# Shaping an antibody against a Lichenicola pilus assembly protein

An asparagine sits in a loop at this site on the target, a pilus assembly protein from Lichenicola, with strands, a helix and other loops around it. The binder is an antibody Fv with a heavy chain (HC) and a light chain (LC).

Target sequence: MALLSPALVMLFLGTFEITQLIRVKTKMALAAQVIQDMVASQNSATASTLKIAYSGGQLVMAPFTGAGLTAAIASVTFNSSGAANTVAWQMLEGNATGMTKSAACTLAARMSLGSDSVIVVTTTYAYTPVLSYMLGKNYLLTQVTFGRPRNTGSISGPNTSPAGLTGNC

Starting design: VH: EVQLVESGGGLIQPGGSLRLSCAASGFTFSSYNMSWVRQAPGKGLEWVSVIYTEGFTFYADSVKGRFTISRDNSKNTLYLQMSSLRAEDTAVYYCARVDYGYFDYWGQGTMVTVSS VL: DIQMTQSPFTLSASVGDRVTITCRASQSILYPVNWYQQKPGKAPKLLIYANGALASGVPSRFSGSESGTDFTLTISSLQPEDFATYYCQQNNLSSYTFGQGTKVEIK

Folding the sequences together gives this model.
């Protein structure tokens, strides 16, 4: 019969929580990439096809719950001089708060070379460690992914974007 | 109809403790994040704390370590446990429902006065 | 630490005037700004969310917009019921910040 000290138990629990945090971050990065890839492969996006892309990201989160995942998905168009010009549409999934126009345009500009438009996806994930009340920490993880449309210069989107989140940069 | 009713305010001496309650009705309480926002007499709004459905809690720096937000989904009730109260904590305390990062419904507020 | 600086603090206007209230963020912000109306002795009421989406029951004379770090609430034609204090609000999901408020008064 082995007797473990309280300090060794806490060290094991701490190592386990750090490992789970790394796993959550890895899964979240993969989920964001899946959402971005699914959107970038479309010629036109509707509310339903964007919901499907978001649902794909939620499934990737397994074994962590997909319920904690949010996604803001935007298309930013560029003018003839190559500068980010307009947020053409933005769709919010999973109770996402969205992106300001200036943030969406700034993020898209990091990807501007040779594109008429860029798809920007910002995801968040709310993660509570098993010992969260004992450690007092909550983790709100954020991932930004972006990419060029694969089959067209820009992907048309739903006309149900939230007012104030679209228009000139 | 969404309703939020705060209670538990009153007069307390500095260093004292007080627990505020917010009874919620007219919506699925367990599905919404909840927040406390306060307003000192004649002053602007100041966010106090939020509790997420996932169990996350966050606090304004001015109350961190002294206030604890909690909820009981079986009773549809939000709580704010306040301790080490100071005169600057004197305010009307509002219970608010959070949706998409904004406060869409507010209670009537309960007054907390911290005075010798 | 994002600060929201609201201007003007007080605004005198007549019924029918176009009123503009500005909230300036201390730096670029990722998440949109929301606006609240508060009448004396009453709880605040959500007016605008996501920079410019009208809350339920809010008249179309209210609008919101974003330019850089400036977020603007506009009342196109002020009505008697619009005399109130207006607050902007920002969050980064773990912290919520209100502007100082703008009191709109009858001239």
């Amino acid at each position: 019969m082995a007797l473990l000290s309280p300090a060794l138990v806490m060290l094991f629990l701490g190592t386990f929580e750090i490992t789970q945090l790394i796993r959550v971050k890895t899964k979240m990065a993969l989920a964001a990439q899946v959402i971005q890839d699914m959107v970038a492969s479309q010629n036109s996006a509707t509310a339903s096809t964007l919901k499907i892309a978001y649902s794909g990201g939620q499934l990737v989160m397994a074994p962590f719950t997909g319920a904690g995942l949010t996604a803001a998905i935007a298309s930013v168009t560029f003018n003839s001089s190559g500068a980010a010009n307009t947020v053409a549409w933005q769709m919010l999934e999973g109770n996402a708060t969205g992106m300001t126009k200036s943030a969406a345009c700034t993020l898209a500009a990091r990807m501007s070379l040779g594109s008429d438009s860029v798809i920007v996806v910002t995801t968040t994930y709310a993660y509570t460690p098993v010992l969260s009340y004992m450690l007092g920490k909550n983790y709100l993880l954020t991932q930004v992914t972006f990419g060029r449309p694969r089959n067209t210069g820009s992907i048309s989107g739903p006309n149900t974007s939230p007012a104030g989140l679209t228009g000139n940069c | 109809e969404v309703q939020l009713v705060e209670s538990g305010g009153g007069l307390i001496q500095p260093g004292g403790s007080l627990r505020l309650s917010c009874a919620a009705s007219g919506f699925t309480f367990s599905s919404y994040n909840m927040s406390w926002v306060r307003q000192a007499p004649g002053k602007g709004l100041e966010w106090v704390s939020v509790i997420y459905t996932e169990g996350f809690t966050f606090y304004a720096d001015s109350v961190k370590g002294r206030f604890t937000i909690s909820r009981d989904n079986s009773k549809n009730t939000l709580y704010l446990q306040m301790s080490s109260l100071r005169a600057e904590d004197t305010a009307v305390y509002y219970c608010a429902r959070v949706d998409y990062g904004y406060f869409d419904y507010w209670g009537q507020g309960t007054m907390v006065t911290v005075s010798s | 630490d994002i600060q929201m600086t609201q201007s003007p603090f007080t605004l005198s206007a007549s019924v029918g005037d176009r009123v503009t209230i500005t909230c300036r963020a201390s730096q670029s912000i990722l998440y949109p700004v929301n606006w609240y109306q508060q009448k004396p002795g009453k709880a605040p009421k959500l007016l605008i969310y996501a920079n410019g989406a009208l809350a339920s029951g809010v008249p179309s004379r209210f609008s919101g917009s974003e330019s850089g770090t400036d977020f603007t609430l506009t009342i196109s034609s002020l009505q008697p019921e619009d005399f109130a204090t207006y607050y902007c609000q920002q969050n980064n999901l773990s912290s919520y910040t209100f502007g100082q408020g703008t009191k709109v008064e009858i001239k």

All structures and binding outcomes here are computed, not measured, and may be mistaken. Numbering runs sequentially along each chain, without an antibody numbering scheme. Residues marked HC or LC belong to the binder, and each mutant is compared with the best design so far.

## The target loop from Gly94 to Thr100

Problem: HC Tyr100 in CDR-H3 rests on target Asn95. LC Pro32 in CDR-L1 covers target Thr97, Gly98, Met99 and Leu165, while LC Gly52 in CDR-L2 grazes target Ala163 and Gly164. True or false: HC Tyr100Gln/LC Pro32Ser/LC Gly52Gln strengthens predicted binding.

Solution: False; predicted binding gets much weaker, and the starting design stays. The mutant has no reliable pose to inspect. Losing two rings that lie against the target loop may be costly, but the three effects cannot be separated.

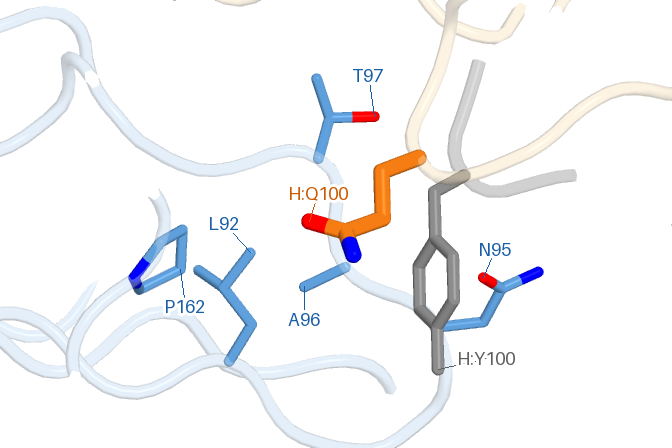
HC Tyr100Gln near target Leu92, Asn95 and Ala96, with the old side chain gray, the new one orange and the target blue. Throughout, dashed lines are the polar contacts of just the one model drawn; the text follows the consensus of the predictions, so the two can differ.

Problem: In CDR-H1, HC Asn33 makes no lasting contact; in CDR-H2, HC Glu54 lies against target Ala126. If HC Asn33Tyr/Glu54Thr were made, would predicted binding suffer?

Solution: No, it would improve, and both mutations are kept. HC Tyr33 reaches target Asn95, and HC Thr54 meets target Ala67. HC Tyr52 now covers target Ala126, and HC Tyr100 adds target Leu92 and Ala96, though HC Phe56 and LC Leu30 lose some packing. A longer side chain at HC 33 and less charge beside a nonpolar alanine could both help.

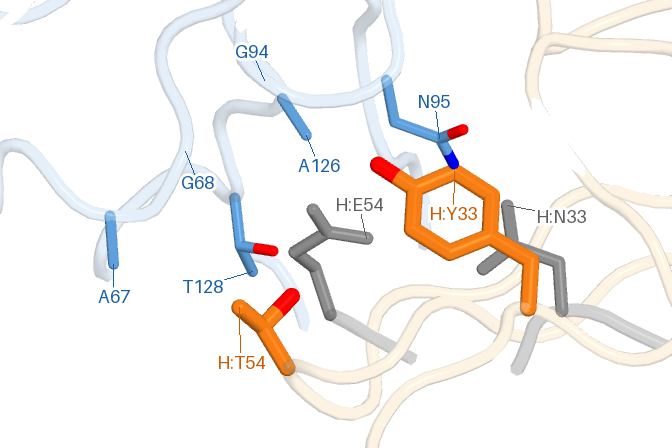
HC Asn33Tyr/Glu54Thr with target Ala67, Asn95 and Ala126.

Problem: LC Pro32 now contacts target Thr97, Gly98, Thr100 and Leu165, and LC Gly52 still skims target Ala163 and Gly164. Does the LC Pro32Ile/Gly52Lys mutant lose predicted affinity?

Solution: Yes, a great deal, and it is dropped. No dependable pose emerges. Isoleucine is nonpolar but lacks proline's backbone constraint, and lysine may crowd a space suited to glycine.

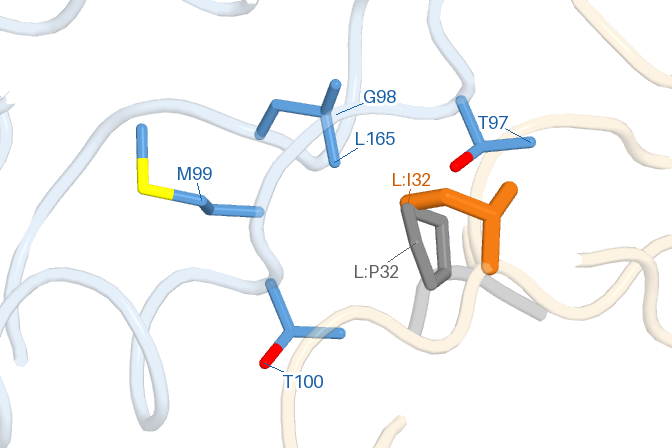
LC Pro32Ile with target Thr97, Gly98, Thr100 and Leu165.

Problem: The backbone of HC Thr57 hydrogen-bonds to target Asn138, LC Ile29 brushes target Ala103, and LC Pro32 sits as before. If HC Thr57Ile/LC Ile29Thr/LC Pro32Lys were the only difference, would predicted binding remain the same?

Solution: No, it would fall sharply, so the mutant is discarded. Again the pose is uncertain. All three large losses include replacing LC Pro32, which suggests that it matters, although it never changes alone.

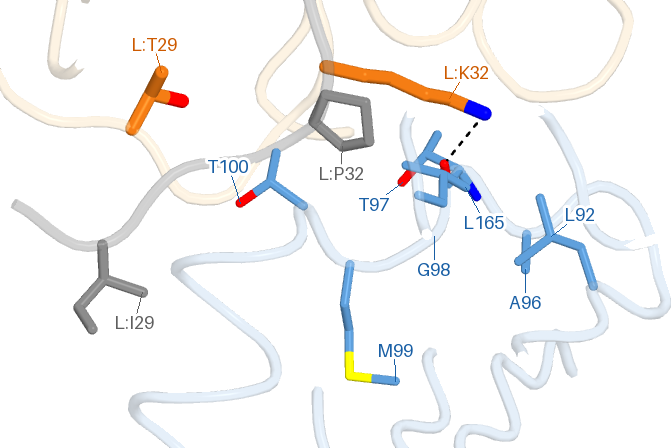
LC Ile29Thr/Pro32Lys near target Thr97, Gly98, Thr100 and Leu165.

Problem: HC Tyr100 lies across target Leu92, Asn95 and Ala96, and its backbone hydrogen-bonds to that asparagine. HC Gly101 just reaches target Thr97. Does predicted binding survive HC Tyr100Ala/Gly101Ser intact?

Solution: No, it weakens, and neither mutation is kept. HC Ala100 only skims the loop, and the hydrogen bond disappears. HC Ser101 settles against target Thr97, but probably cannot replace the surface a large side chain covered.

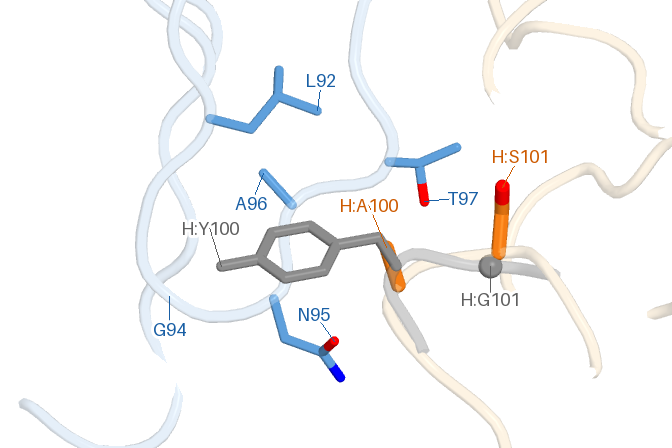
HC Tyr100Ala/Gly101Ser with target Leu92, Asn95, Ala96 and Thr97.

## The helix and strands beside the loop

Problem: HC Tyr33 touches target Asn95, LC Leu30 grazes target Thr100 and Ala103, and LC Ser94 in CDR-L3 meets target Leu140. True or false: HC Tyr33Phe/LC Leu30Phe/LC Ser94Thr strengthens predicted binding.

Solution: False; predicted binding is essentially unchanged, and the best design so far stands. LC Phe30 nestles against target Met99, Ala103, Leu107 and Thr122, with backbone hydrogen bonds to target Thr100. HC Phe33 loses steady contact, and LC Thr94 only grazes target Leu140. Gains and losses may cancel.

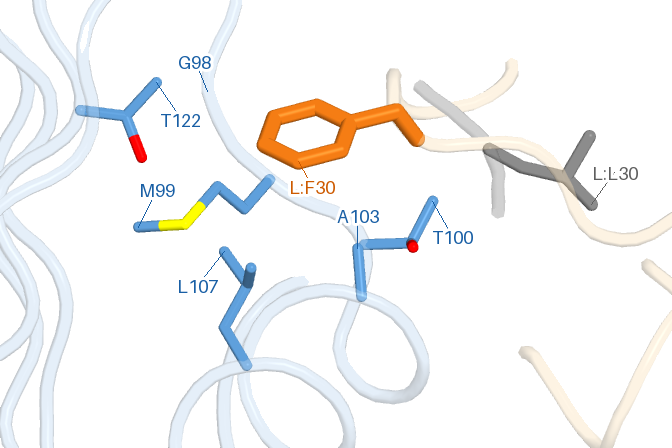
LC Leu30Phe with target Met99, Thr100, Ala103, Leu107 and Thr122.

Problem: Start again from HC Tyr33 on target Asn95 and LC Leu30 near target Thr100 and Ala103. If HC Tyr33Asp/LC Leu30Phe were made, would predicted binding suffer?

Solution: No, it would hold about steady, and the pair is not adopted. LC Phe30 makes the same contacts as in the previous mutant, while HC Asp33 has no stable partner. Either the phenylalanine offsets the lost tyrosine, or neither position matters much.

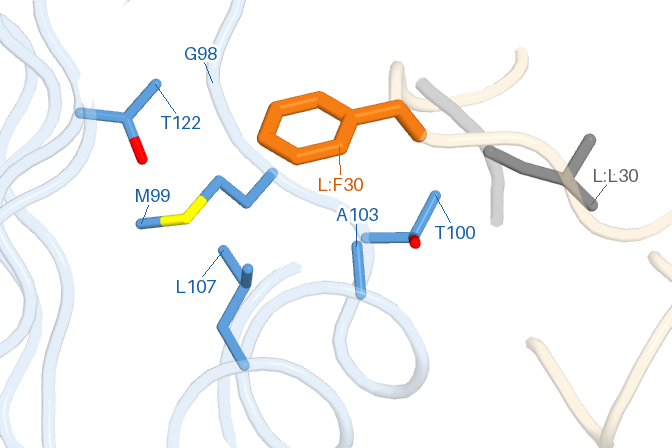
LC Leu30Phe, from the mutant with HC Tyr33Asp, beside target Met99, Ala103 and Leu107.

Problem: HC Phe56 spans target Ala126, Tyr127 and Thr128, and LC Ser94 contacts target Leu140. Does the HC Phe56Leu/LC Ser94Thr mutant lose predicted affinity?

Solution: Yes, and it is set aside. HC Leu56 keeps target Ala126 but trades the other two for target Asn138. LC Thr94 holds its contact, while LC Leu93 leaves target Thr97. Since LC Ser94Thr also appeared in a neutral mutant, a poorer fit of leucine at HC 56 is the likelier cause.

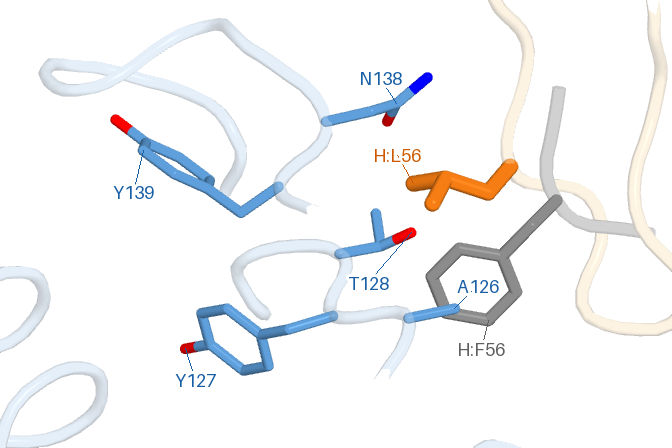
HC Phe56Leu with target Ala126, Tyr127, Thr128 and Asn138.

## Target Leu92 to Thr100 and the facing CDRs

Problem: HC Phe56 covers target Ala126 to Thr128, HC Asp99 brushes target Asn95, and HC Tyr100 rests on target Leu92, Asn95 and Ala96. If HC Phe56Pro/Asp99Tyr/Tyr100Arg were the only difference, would predicted binding remain the same?

Solution: No, it would increase, and all three are carried forward. HC Arg100 retains the tyrosine's packing partners and hydrogen-bonds to the backbone of target Leu92 and Gly94. Arginine plausibly suits this spot because its long stem can pack while its tip donates to carbonyl oxygens. HC Tyr99 leans on target Asn95, and HC Pro56 contacts target Ala126, Tyr127 and Asn138, so HC 56 apparently need not be aromatic.

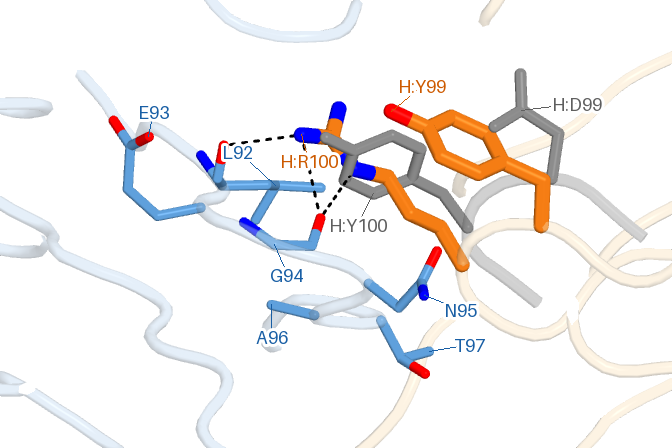
HC Asp99Tyr/Tyr100Arg with target Leu92, Gly94, Asn95 and Ala96.

Problem: LC Pro32 sits on target Thr97, Gly98 and Leu165, and LC Ser94 on target Leu140. Does predicted binding survive LC Pro32Arg/Ser94Gly intact?

Solution: No, it weakens, and the pair is dropped. LC Arg32 packs and hydrogen-bonds at target Thr97 but gives up the other partners, and LC Gly94 makes only faint contact. HC Arg100 also loses both hydrogen bonds to the target backbone, hinting that light-chain changes can shift how the heavy chain sits.

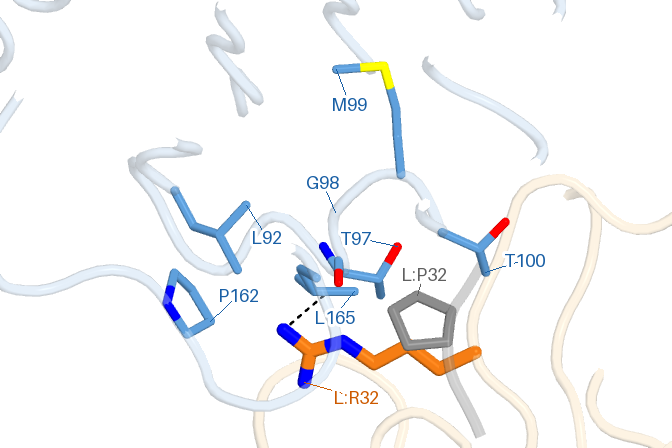
LC Pro32Arg with target Thr97, Gly98 and Leu165.

Problem: The backbone of LC Ile29 hydrogen-bonds to target Thr100, LC Tyr31 lies on target Thr97, and LC Ser94 touches target Leu140. True or false: LC Ile29Val/Tyr31Gln/Ser94Gln strengthens predicted binding.

Solution: False; predicted binding hardly moves, and nothing is kept. LC Val29 and LC Gln31 touch the target only lightly, and LC Gln94 has no steady contact. The original contacts seem to contribute little.

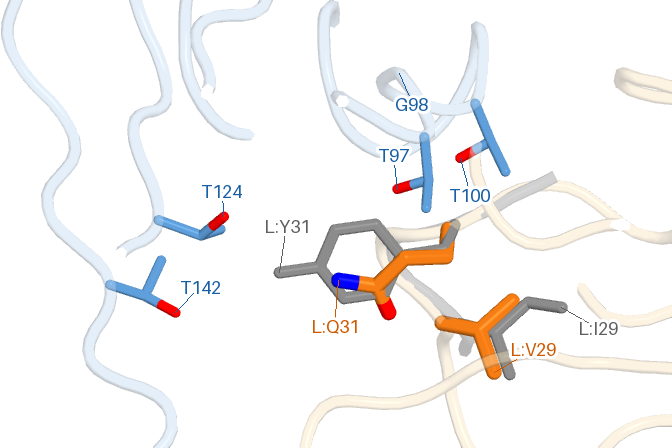
LC Ile29Val/Tyr31Gln with target Thr97, Gly98 and Thr100.

Problem: HC Tyr99 contacts target Asn95, while HC Arg100 packs along the loop and bonds to the backbone of target Leu92 and Gly94. If HC Tyr99Asp/Arg100Tyr were made, would predicted binding suffer?

Solution: Yes, it would, so the reversal is rejected. HC Asp99 has little contact. HC Tyr100 still packs, and its backbone bonds to target Asn95, but the arginine's hydrogen bonds are gone. With HC Pro56 unchanged, this isolates a benefit from the CDR-H3 pair, though not from either member.

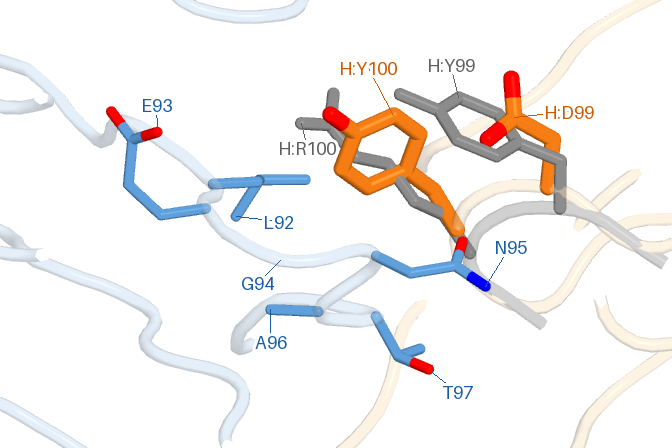
HC Tyr99Asp/Arg100Tyr with target Leu92, Gly94 and Asn95.

## The target loops around Asn138 and Gly164

Problem: HC Gly55 skims target Thr128, and HC Thr57 hydrogen-bonds to target Asn138 through both backbone and side chain. Does the HC Gly55Leu/Thr57Tyr mutant lose predicted affinity?

Solution: No, it gains, and both mutations are kept. HC Leu55 reaches target Lys137, whose hydrocarbon stem could suit leucine. HC Tyr57 preserves the backbone hydrogen bond and lies against target Asn138. The added packing appears to outweigh the lost side-chain bond and a few contacts lost elsewhere.

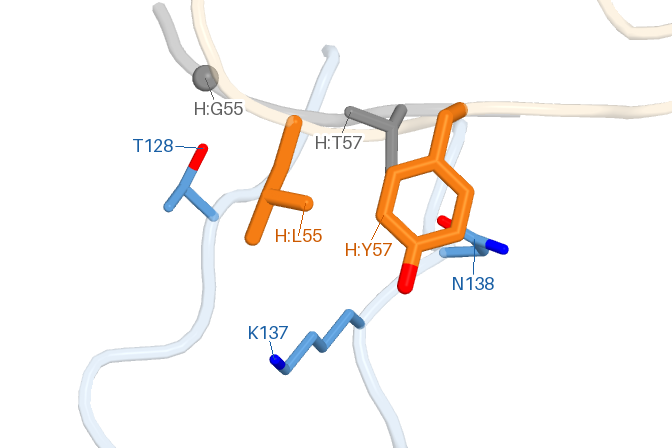
HC Gly55Leu/Thr57Tyr with target Thr128, Lys137 and Asn138.

Problem: HC Gly101 grazes target Thr97. LC Asn51 hydrogen-bonds to the backbone of target Gly164 and nestles against it and target Leu165. If HC Gly101Arg/LC Asn51Gly were the only difference, would predicted binding remain the same?

Solution: No, it would drop steeply, and the mutant is discarded. LC Gly51 loses the hydrogen bond and most packing, while HC Arg101 only brushes target Thr97 and Leu140. HC Tyr33, Tyr52 and Leu55 also lose contacts, despite some gains elsewhere. Both the missing asparagine and the bulky arginine may contribute.

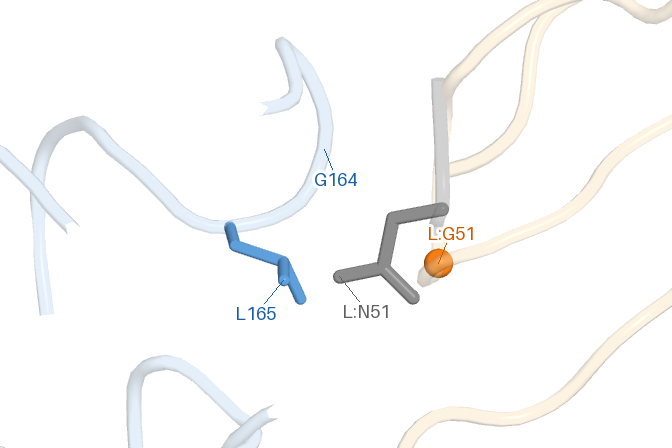
LC Asn51Gly with target Gly164 and Leu165.

## What this target wants

The best design overall carries HC Asn33Tyr/Glu54Thr/Gly55Leu/Phe56Pro/Thr57Tyr/Asp99Tyr/Tyr100Arg and the original light chain. Its modelled interface is confident, and it is predicted to bind far better than the start.

Final design: VH: EVQLVESGGGLIQPGGSLRLSCAASGFTFSSYYMSWVRQAPGKGLEWVSVIYTTLPYFYADSVKGRFTISRDNSKNTLYLQMSSLRAEDTAVYYCARVYRGYFDYWGQGTMVTVSS VL: DIQMTQSPFTLSASVGDRVTITCRASQSILYPVNWYQQKPGKAPKLLIYANGALASGVPSRFSGSESGTDFTLTISSLQPEDFATYYCQQNNLSSYTFGQGTKVEIK

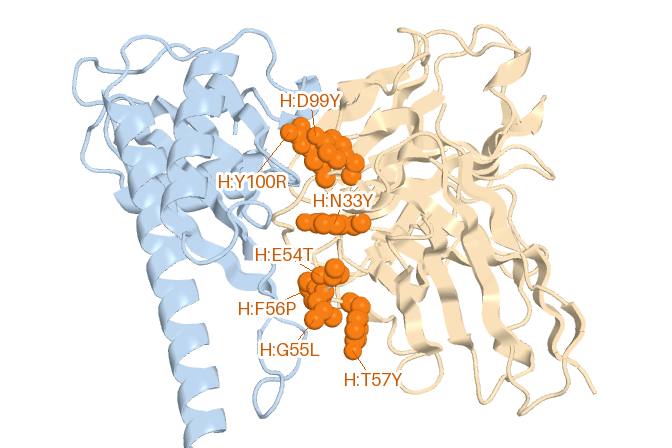
The whole final complex, with the target pale blue, the binder pale orange and side chains that differ from the start as orange spheres.

Around target Leu92 to Ala96, the predictions favor a long hydrogen-bond donor at HC 100, arginine, accompanied by tyrosines at HC 99 and HC 33. At target Lys137 and Asn138, they favor leucine, proline and tyrosine at HC 55 to 57, with the backbone hydrogen bond preserved.

On the light chain, they favor compact, rigid Pro32 against target Thr97 to Met99 and Leu165, and Asn51 bonding to the backbone of target Gly164. LC Glu66 hydrogen-bonds to target Lys101 and Ser102, but its importance is untested. LC 29, 30, 31 and 94 appear more tolerant.

The predictions argue against replacing LC Pro32, shrinking HC 100 or LC 51, and enlarging HC Gly101 or LC Gly52, with the caution that each was tested only alongside other mutations.